Side-chain substitutions in a minibinder against a Ruminococcus DUF1214 protein

The target was a DUF1214 domain-containing protein from Ruminococcus.

Target sequence: MIQDSAYVVAAADDSGAPLESRNRYRLHIPADGYPHASVFWSITLYGEPSKYLVPNPIGRFKINTYDLQDGSVEKNPDGSLDIFISADESEEELARKNWLPAPKTEEHFSLALRVYTPDEQTIRGEWEPPVLERI

Starting minibinder, 83 residues: GLRSPIEVDKSSLEEPGVVYEIFALRNEDGTTTVYVELDRIYEPNSYREFSFTIDTETGELLEKSENYDEELGERVIRILLEQ

Backbone model:
Amino acid sequence: MIQDSAYVVAAADDSGAPLESRNRYRLHIPADGYPHASVFWSITLYGEPSKYLVPNPIGRFKINTYDLQDGSVEKNPDGSLDIFISADESEEELARKNWLPAPKTEEHFSLALRVYTPDEQTIRGEWEPPVLERI
Amino acid sequence: GLRSPIEVDKSSLEEPGVVYEIFALRNEDGTTTVYVELDRIYEPNSYREFSFTIDTETGELLEKSENYDEELGERVIRILLEQ
């Protein structure tokens, strides 16, 4: 069995700017953007530079495959997924449901995307990581 | 299907300040490969992961990653055999 996980860290948005906790971000995963033949994936948020998981009102440290399966987060009608990152909870219903909290006590954060799959394309880095957009 | 992840009931593993994620894949050869992630809320840079493969029916450990945690791995195997 070949190595069956891939790991990417994002500490900057799509313009190359550092991720700032006071900003709002959208992590967009197109319908065909999940790693092909992916078995399991997770996105975990860490404070920077501390590298701690982020205490938050809803106890959510990551969003993963189980959250989609059990309905804790919701795909868009076209099959894509938006994850919303902010220190404060959004008033918009989807952004509130698909919220991954950023730190209130730290100025920066990073995301770790982990993908578990036997798919050689994913292991070789031939898939495209999701795009993080400041909104 | 054989490639669908099997969620492992981690309720008996719960430890304050630890975030577990555990899933298993049933292989075509009568074995099961298990993946374990853990992270600690109150420790920086605490992420750990390991994996192992067992005989699906007996739970016999057949293969393990270099960083395999013996105690946690045995507890997970017991859960899989019981659920």
């Amino acid at each position: 069995m070949i190595q069956d996980s891939a790991y990417v860290v994002a500490a900057a948005d799509d313009s190359g700017a550092p991720l700032e906790s006071r900003n709002r971000y959208r992590l967009h995963i197109p319908a065909d953007g999940y790693p092909h033949a992916s078995v399991f994936w997770s996105i975990t948020l860490y404070g920077e530079p501390s590298k701690y998981l982020v205490p938050n009102p809803i106890g959510r440290f990551k969003i993963n495959t189980y959250d989609l399966q059990d309905g804790s987060v919701e795909k868009n009608p076209d099959g894509s997924l938006d994850i919303f990152i902010s220190a404060d909870e959004s008033e918009e219903e989807l952004a509130r449901k698909n919220w991954l909290p950023a730190p209130k006590t730290e100025e920066h954060f990073s995301l770790a995307l982990r993908v578990y799959t036997p798919d050689e394309q994913t292991i070789r880095g031939e898939w495209e990581p999701p795009v993080l957009e400041r909104i | 299907g054989l490639r669908s992840p099997i969620e492992v009931d981690k309720s008996s593993l719960e430890e304050p300040g630890v975030v577990y994620e555990i899933f298993a894949l049933r292989n075509e050869d009568g074995t099961t490969t298990v993946y374990v992630e853990l992270d600690r809320i109150y420790e920086p840079n605490s992420y750990r992961e390991f994996s192992f493969t067992i005989d699906t029916e007996t739970g016999e450990l057949l293969e393990k990653s270099e960083n395999y945690d013996e105690e946690l791995g045995e507890r997970v195997i017991r859960i899989l055999l019981e659920q």

Nothing here rests on a measurement: every structure and every binding outcome is a computed prediction.

The first round modeled E49F in the binder's third strand, and it appeared to impair binding relative to the starting design, which served as the reference. The glutamate had hydrogen-bonded to target Y116. Phenylalanine lay against target F40 and Y116 but could not make that bond, and binder F23 and Y35 lost their packing on Y116. The new ring was probably poor compensation for a polar contact. The substitution was dropped.

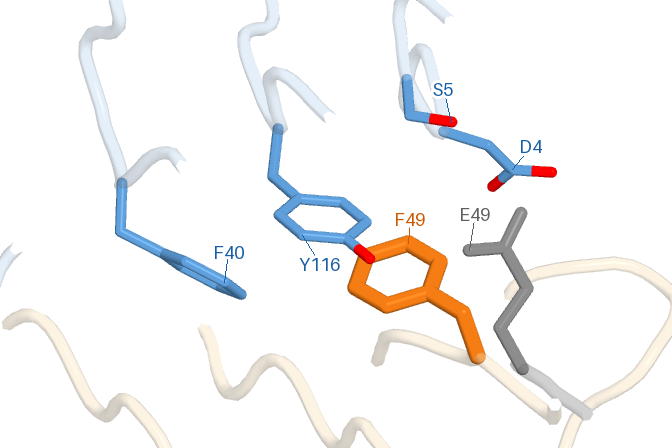
Binder E49F near target D4, S5, F40 and Y116, with the old side chain in gray, the new one in orange and target residues in blue. Only one of the repeated predictions is pictured each time, with dashes for its possible hydrogen bonds; the description keeps to bonds found in a majority of the models.

In round two, the F23Q variant's predicted grip on the target was far looser than before. Binder F23, in the first strand, had rested against target F40 and Y116. Glutamine still touched F40 and hydrogen-bonded to target Y66, but no longer reached Y116. Nearby, binder E21 lost its hydrogen bond to target N64, and binder I22 its backbone bond to Y66. A flexible amide seemed a poor replacement for a ring among aromatic neighbors.

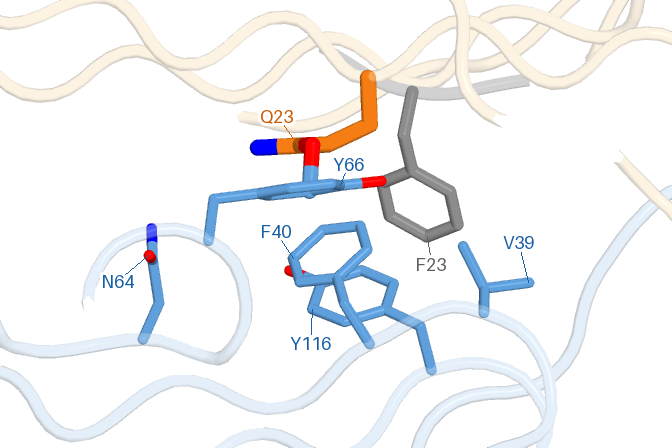
Binder F23Q with target V39, F40, N64, Y66 and Y116.

The computed affinity of Y42G, set against the reference in round three, came out behind. This binder loop tyrosine had only grazed target Y52, and glycine only grazed Y52 and L53, so direct contacts explained little. However, binder N45 lost its backbone hydrogen bond to target K51, and binder D39 its packing on target Y46. Glycine allows many backbone conformations and may have loosened the loop.

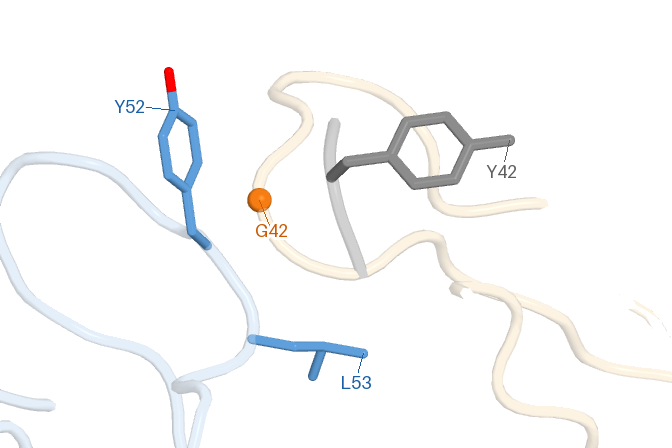
Binder Y42G with target Y52 and L53.

Predicted affinity after E21K, in round four, stood far below that of the reference. From the binder's first strand, E21 had formed a salt bridge with target K62, hydrogen-bonded to N64 and packed against F40 and Y66. Lysine merely lay against K62 and N64. Reversing the charge removed both polar interactions and put one lysine beside another, which likely accounted for the large loss.

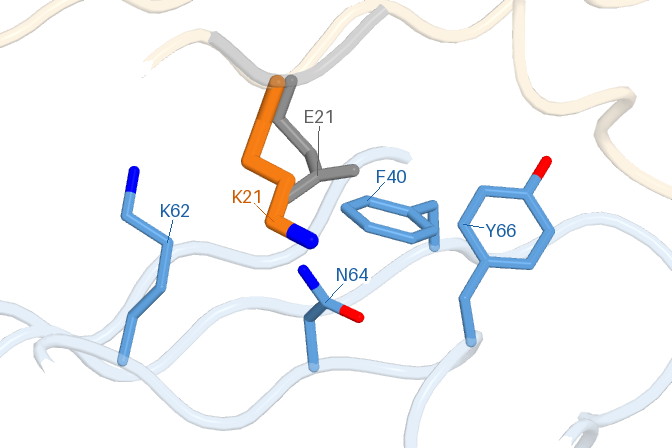
Binder E21K with target F40, K62, N64 and Y66.

Judged against the reference, E49Q in round five conferred essentially no change in predicted binding, and it was not adopted. Glutamine preserved the hydrogen bond to target Y116 and also packed against that ring. Read alongside E49F, this suggested that binder position 49 needed a hydrogen-bonding group more than a negative charge.

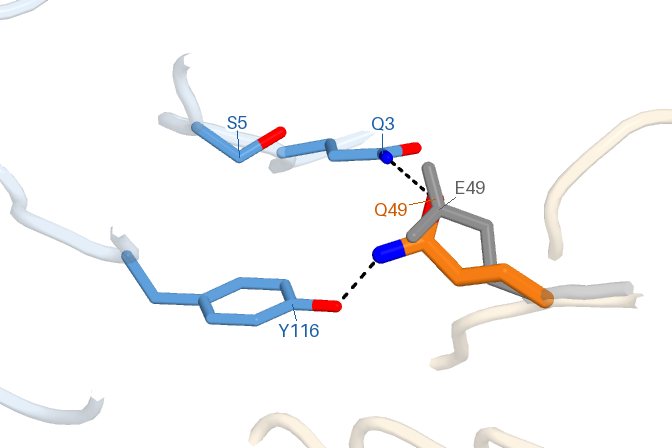
Binder E49Q with target Q3, S5 and Y116.

Round six modeled Y20F, and it appeared to enhance binding. The tyrosine, in the binder's first strand, had only brushed target K62, and phenylalanine had no lasting contact with the target. The differences lay elsewhere: binder P5 and L25 settled against target F40 and binder F23 against N64, while binder E7 left Y66 and L25 left V39. Removing the hydroxyl may have adjusted how the strand sat, though the contacts offered no direct explanation. Y20F was carried forward as the new reference.

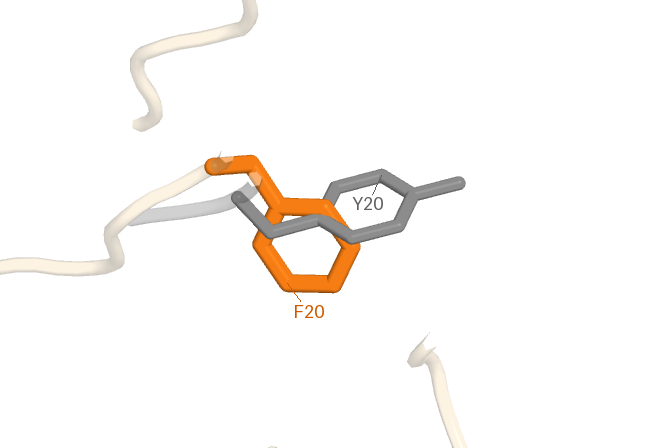
Binder Y20F, with no target residue close enough to be drawn.

In round seven, the F23N variant's modeled hold on the target was much weaker than the reference's. Binder F23 had been nestled among target F40, N64, Y66 and Y116, whereas the small, polar asparagine touched only Y66. The binder shifted on the target, losing the backbone bond from its I22 to Y66 and the packing of its P5 on F40. As with glutamine, the missing ring was the likely cause.

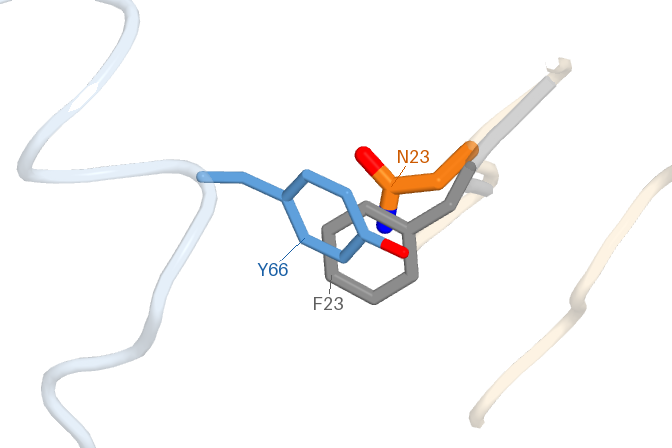
Binder F23N with target Y66, the old binder superimposed on the new pose.

The predicted affinity of D39N fell short of the reference in round eight. Binder D39, in the second strand, had hydrogen-bonded to target Y46 and packed against Y46 and L53. Asparagine kept the bond and the L53 contact but lost the packing on Y46, and farther away binder F23 lost touch with target N64. A carboxylate generally accepts a stronger hydrogen bond from tyrosine than an amide does, which may have contributed.

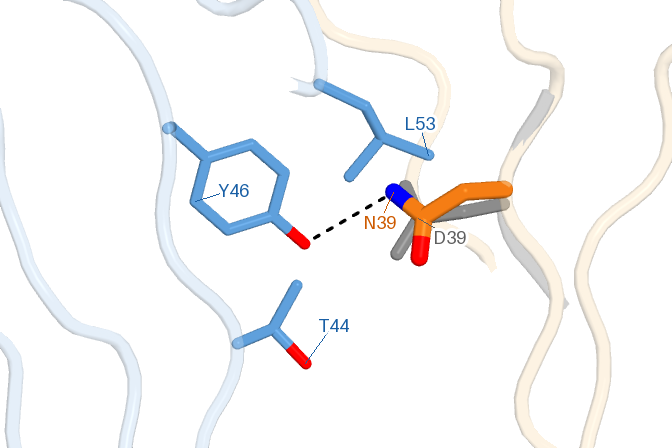
Binder D39N with target T44, Y46 and L53.

After E7S in round nine, computed affinity stood about level with that of the reference. This binder loop glutamate had by then been only skimming target Y66, and serine made no persistent contact. With so little to lose, the position apparently tolerated a shorter, uncharged side chain. The reference kept E7.

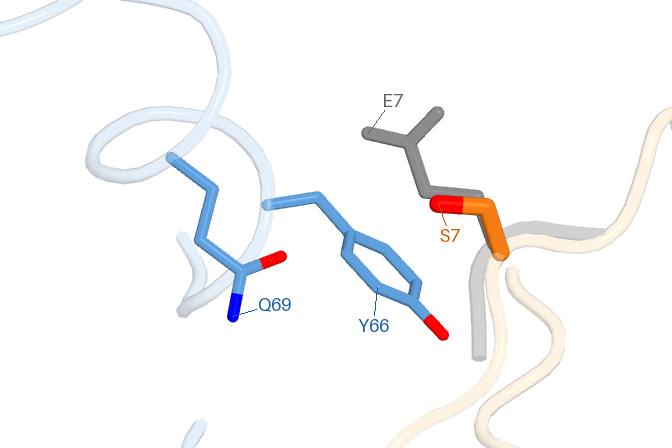
Binder E7S with target Y66 and Q69.

Compared with the reference, F23E in round ten conferred greatly diminished predicted binding. Glutamate gave up the phenylalanine's packing on target F40, N64, Y66 and Y116, touching V39 and hydrogen-bonding to Y66 instead. The binder again moved, its I22 lost the backbone bond to Y66, and its P5 and L25 came off F40. A charged group is costly to strip of water, and it probably suited this aromatic patch no better than the amides had.

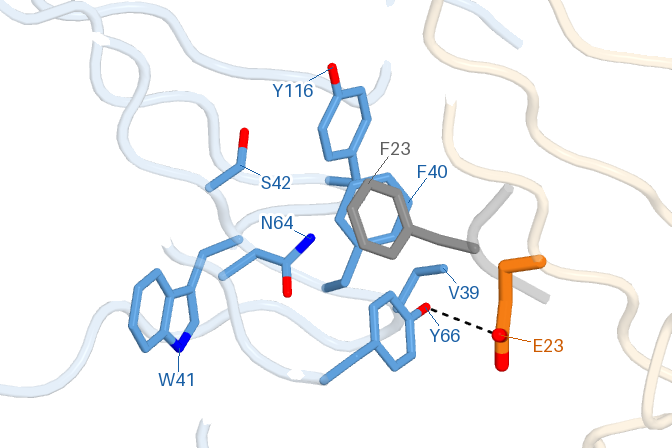
Binder F23E with target V39, F40, W41, S42, N64, Y66 and Y116.

Round eleven modeled S51T, which appeared to leave binding about the same. The serine, in the binder's third strand, had hydrogen-bonded to the backbone of target I2. Threonine made no consistent contact, while binder V19 gained packing on target K62. The bond to the target's N-terminal segment was perhaps worth little, or its loss was offset. S51 was retained.

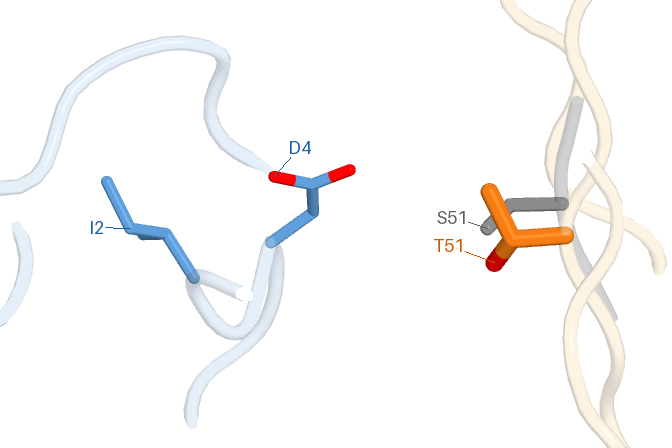
Binder S51T with target I2 and D4.

In round twelve, the R3G variant's predicted grip was tighter than before. The arginine, in the binder's N-terminal loop, had leaned on target S38 and P118, whereas glycine made a backbone hydrogen bond to S38. Binder V19 also gained packing on target K62 and binder E49 a bond to target S5, while binder S51 lost its bond to I2. Shedding the long side chain plausibly let the main chain approach S38. R3G joined Y20F in the reference.

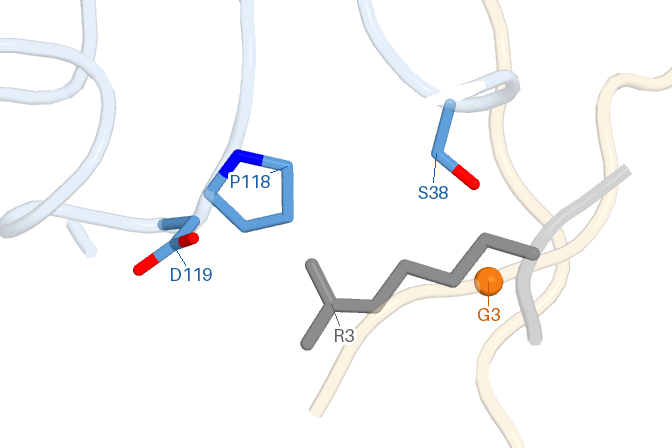
Binder R3G with target S38, P118 and D119.

The computed affinity of P44W came out far behind the reference in round thirteen. The binder's loop proline had fitted against target K51 and Y52. Tryptophan touched S50 and Y52 instead, and the adjacent backbone hydrogen bond between binder N45 and target K51 disappeared. Proline restricts the backbone and had probably held the loop in shape for that bond, although the bulk of tryptophan could also have been responsible.

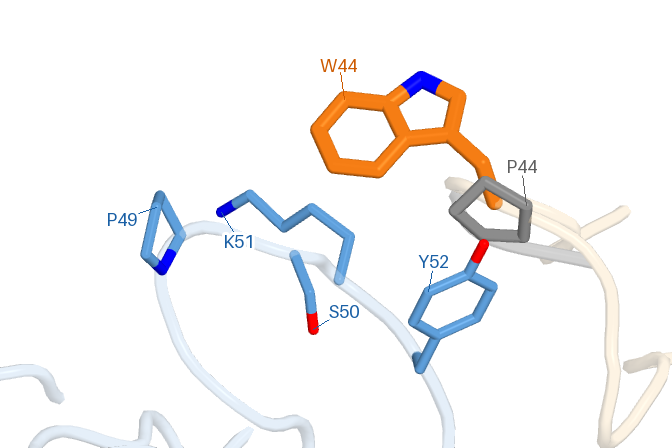
Binder P44W with target P49, S50, K51 and Y52.

Predicted affinity after D39E, in round fourteen, stood below that of the reference. Like aspartate, glutamate hydrogen-bonded to target Y46 and packed against Y46 and L53. Yet binder N45 lost its backbone bond to target K51, and binder E63 its bond to the backbone of target M1. The extra methylene may have nudged the neighboring loop away. Since D39N had kept the length and D39E the charge, the site seemed to prefer having both.

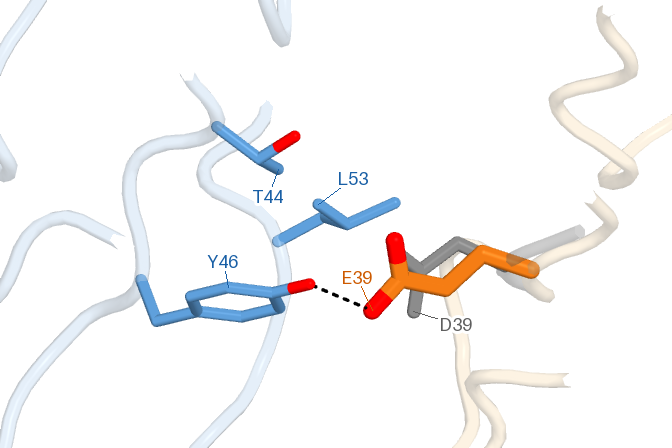
Binder D39E with target T44, Y46 and L53.

Set beside the reference, K64I in round fifteen brought no clear change in predicted binding and was not kept. The lysine, in the binder's fourth strand, had scarcely reached target I2, and isoleucine only brushed M1 and I2. Binder S51 gained a backbone bond to target D4, but binder E49 came close to that same acidic residue, a pairing of like charges. These effects may have canceled, and the hydrophobic side chain found little to bury itself against.

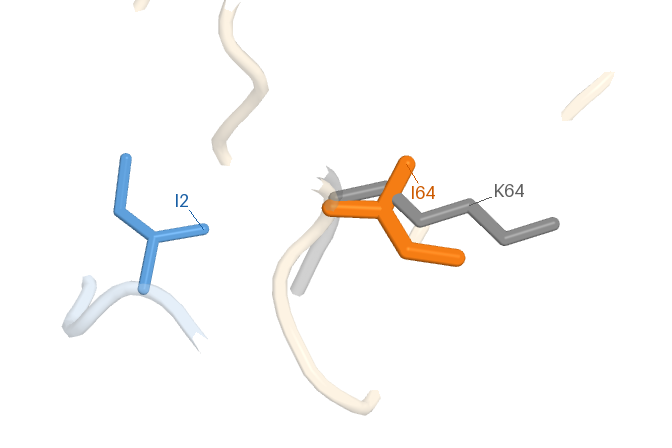
Binder K64I with target I2.

Round sixteen modeled S65N, and binding appeared largely unaffected. In this binder loop, serine and asparagine alike made only glancing contact with target I2. Binder E49 lost its hydrogen bond to target S5 without evident cost. The position seemed too peripheral for an exchange of small polar residues to matter, and the reference stayed as it was.

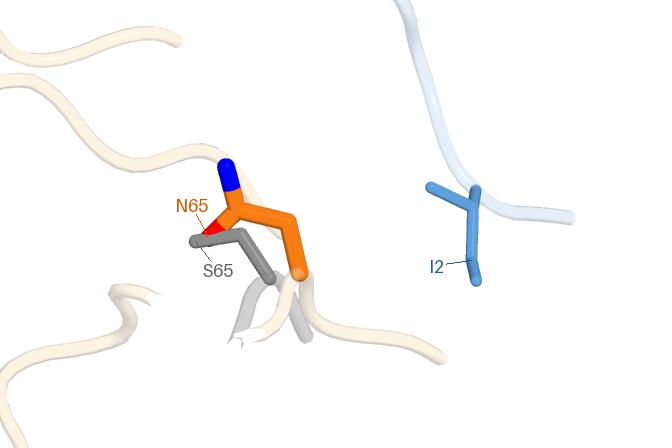
Binder S65N with target I2.

In round seventeen, the F23W variant's modeled grip was looser than the reference's. Tryptophan kept the phenylalanine's contacts with target F40 and Y66, but lay toward S38 and V39 instead of N64 and Y116. Binder P5 and L25 came off F40, and binder E21 lost its bond to N64. The penalty was smaller than for the polar replacements, suggesting that aromatic character helped but that the larger ring crowded its neighbors.

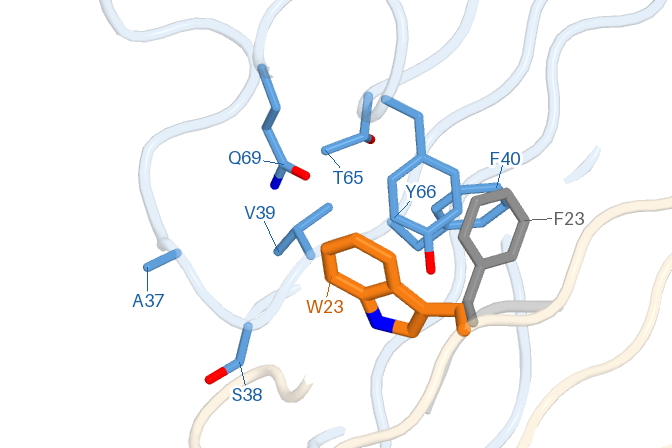
Binder F23W with target A37, S38, V39, F40, T65, Y66 and Q69.

The best design overall carried R3G and Y20F. It was predicted to bind better than the starting design, and its interface was modeled with confidence.

Final minibinder: GLGSPIEVDKSSLEEPGVVFEIFALRNEDGTTTVYVELDRIYEPNSYREFSFTIDTETGELLEKSENYDEELGERVIRILLEQ

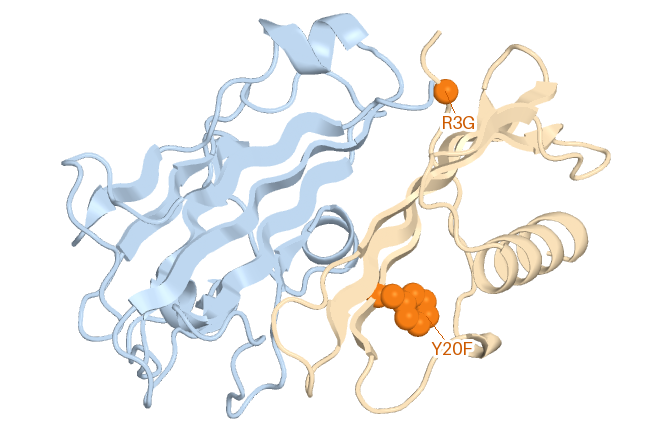
The whole final complex, with the target in pale blue, the binder in pale orange and the side chains that differ from the start as orange spheres.

Taken together, the predictions favored a phenylalanine at binder position 23, set among target F40, N64, Y66 and Y116, and an acidic residue at 21, paired with target K62 and N64. Between them, the backbone of binder I22 bonded to target Y66. At binder 39 they favored aspartate, facing target Y46 and L53. At 44 they favored proline, beside the backbone bond from binder N45 to target K51, and at 49 a hydrogen-bonding partner for target Y116, either glutamate or glutamine. Binder Y35, E37 and Y47 also engaged Y116, with E37 reaching K62 and Y47 reaching R114, but their importance was not tested.

The predicted gains came from removing atoms: glycine at binder 3, where the backbone could meet target S38, and phenylalanine at 20, which seemed to act indirectly. Binder positions 7, 51, 64 and 65 tolerated the substitutions tried. The predictions argued against a polar or oversized side chain at 23, a positive charge at 21, a longer or neutral side chain at 39, glycine at 42, tryptophan at 44, and a nonpolar ring in place of the hydrogen bond at 49.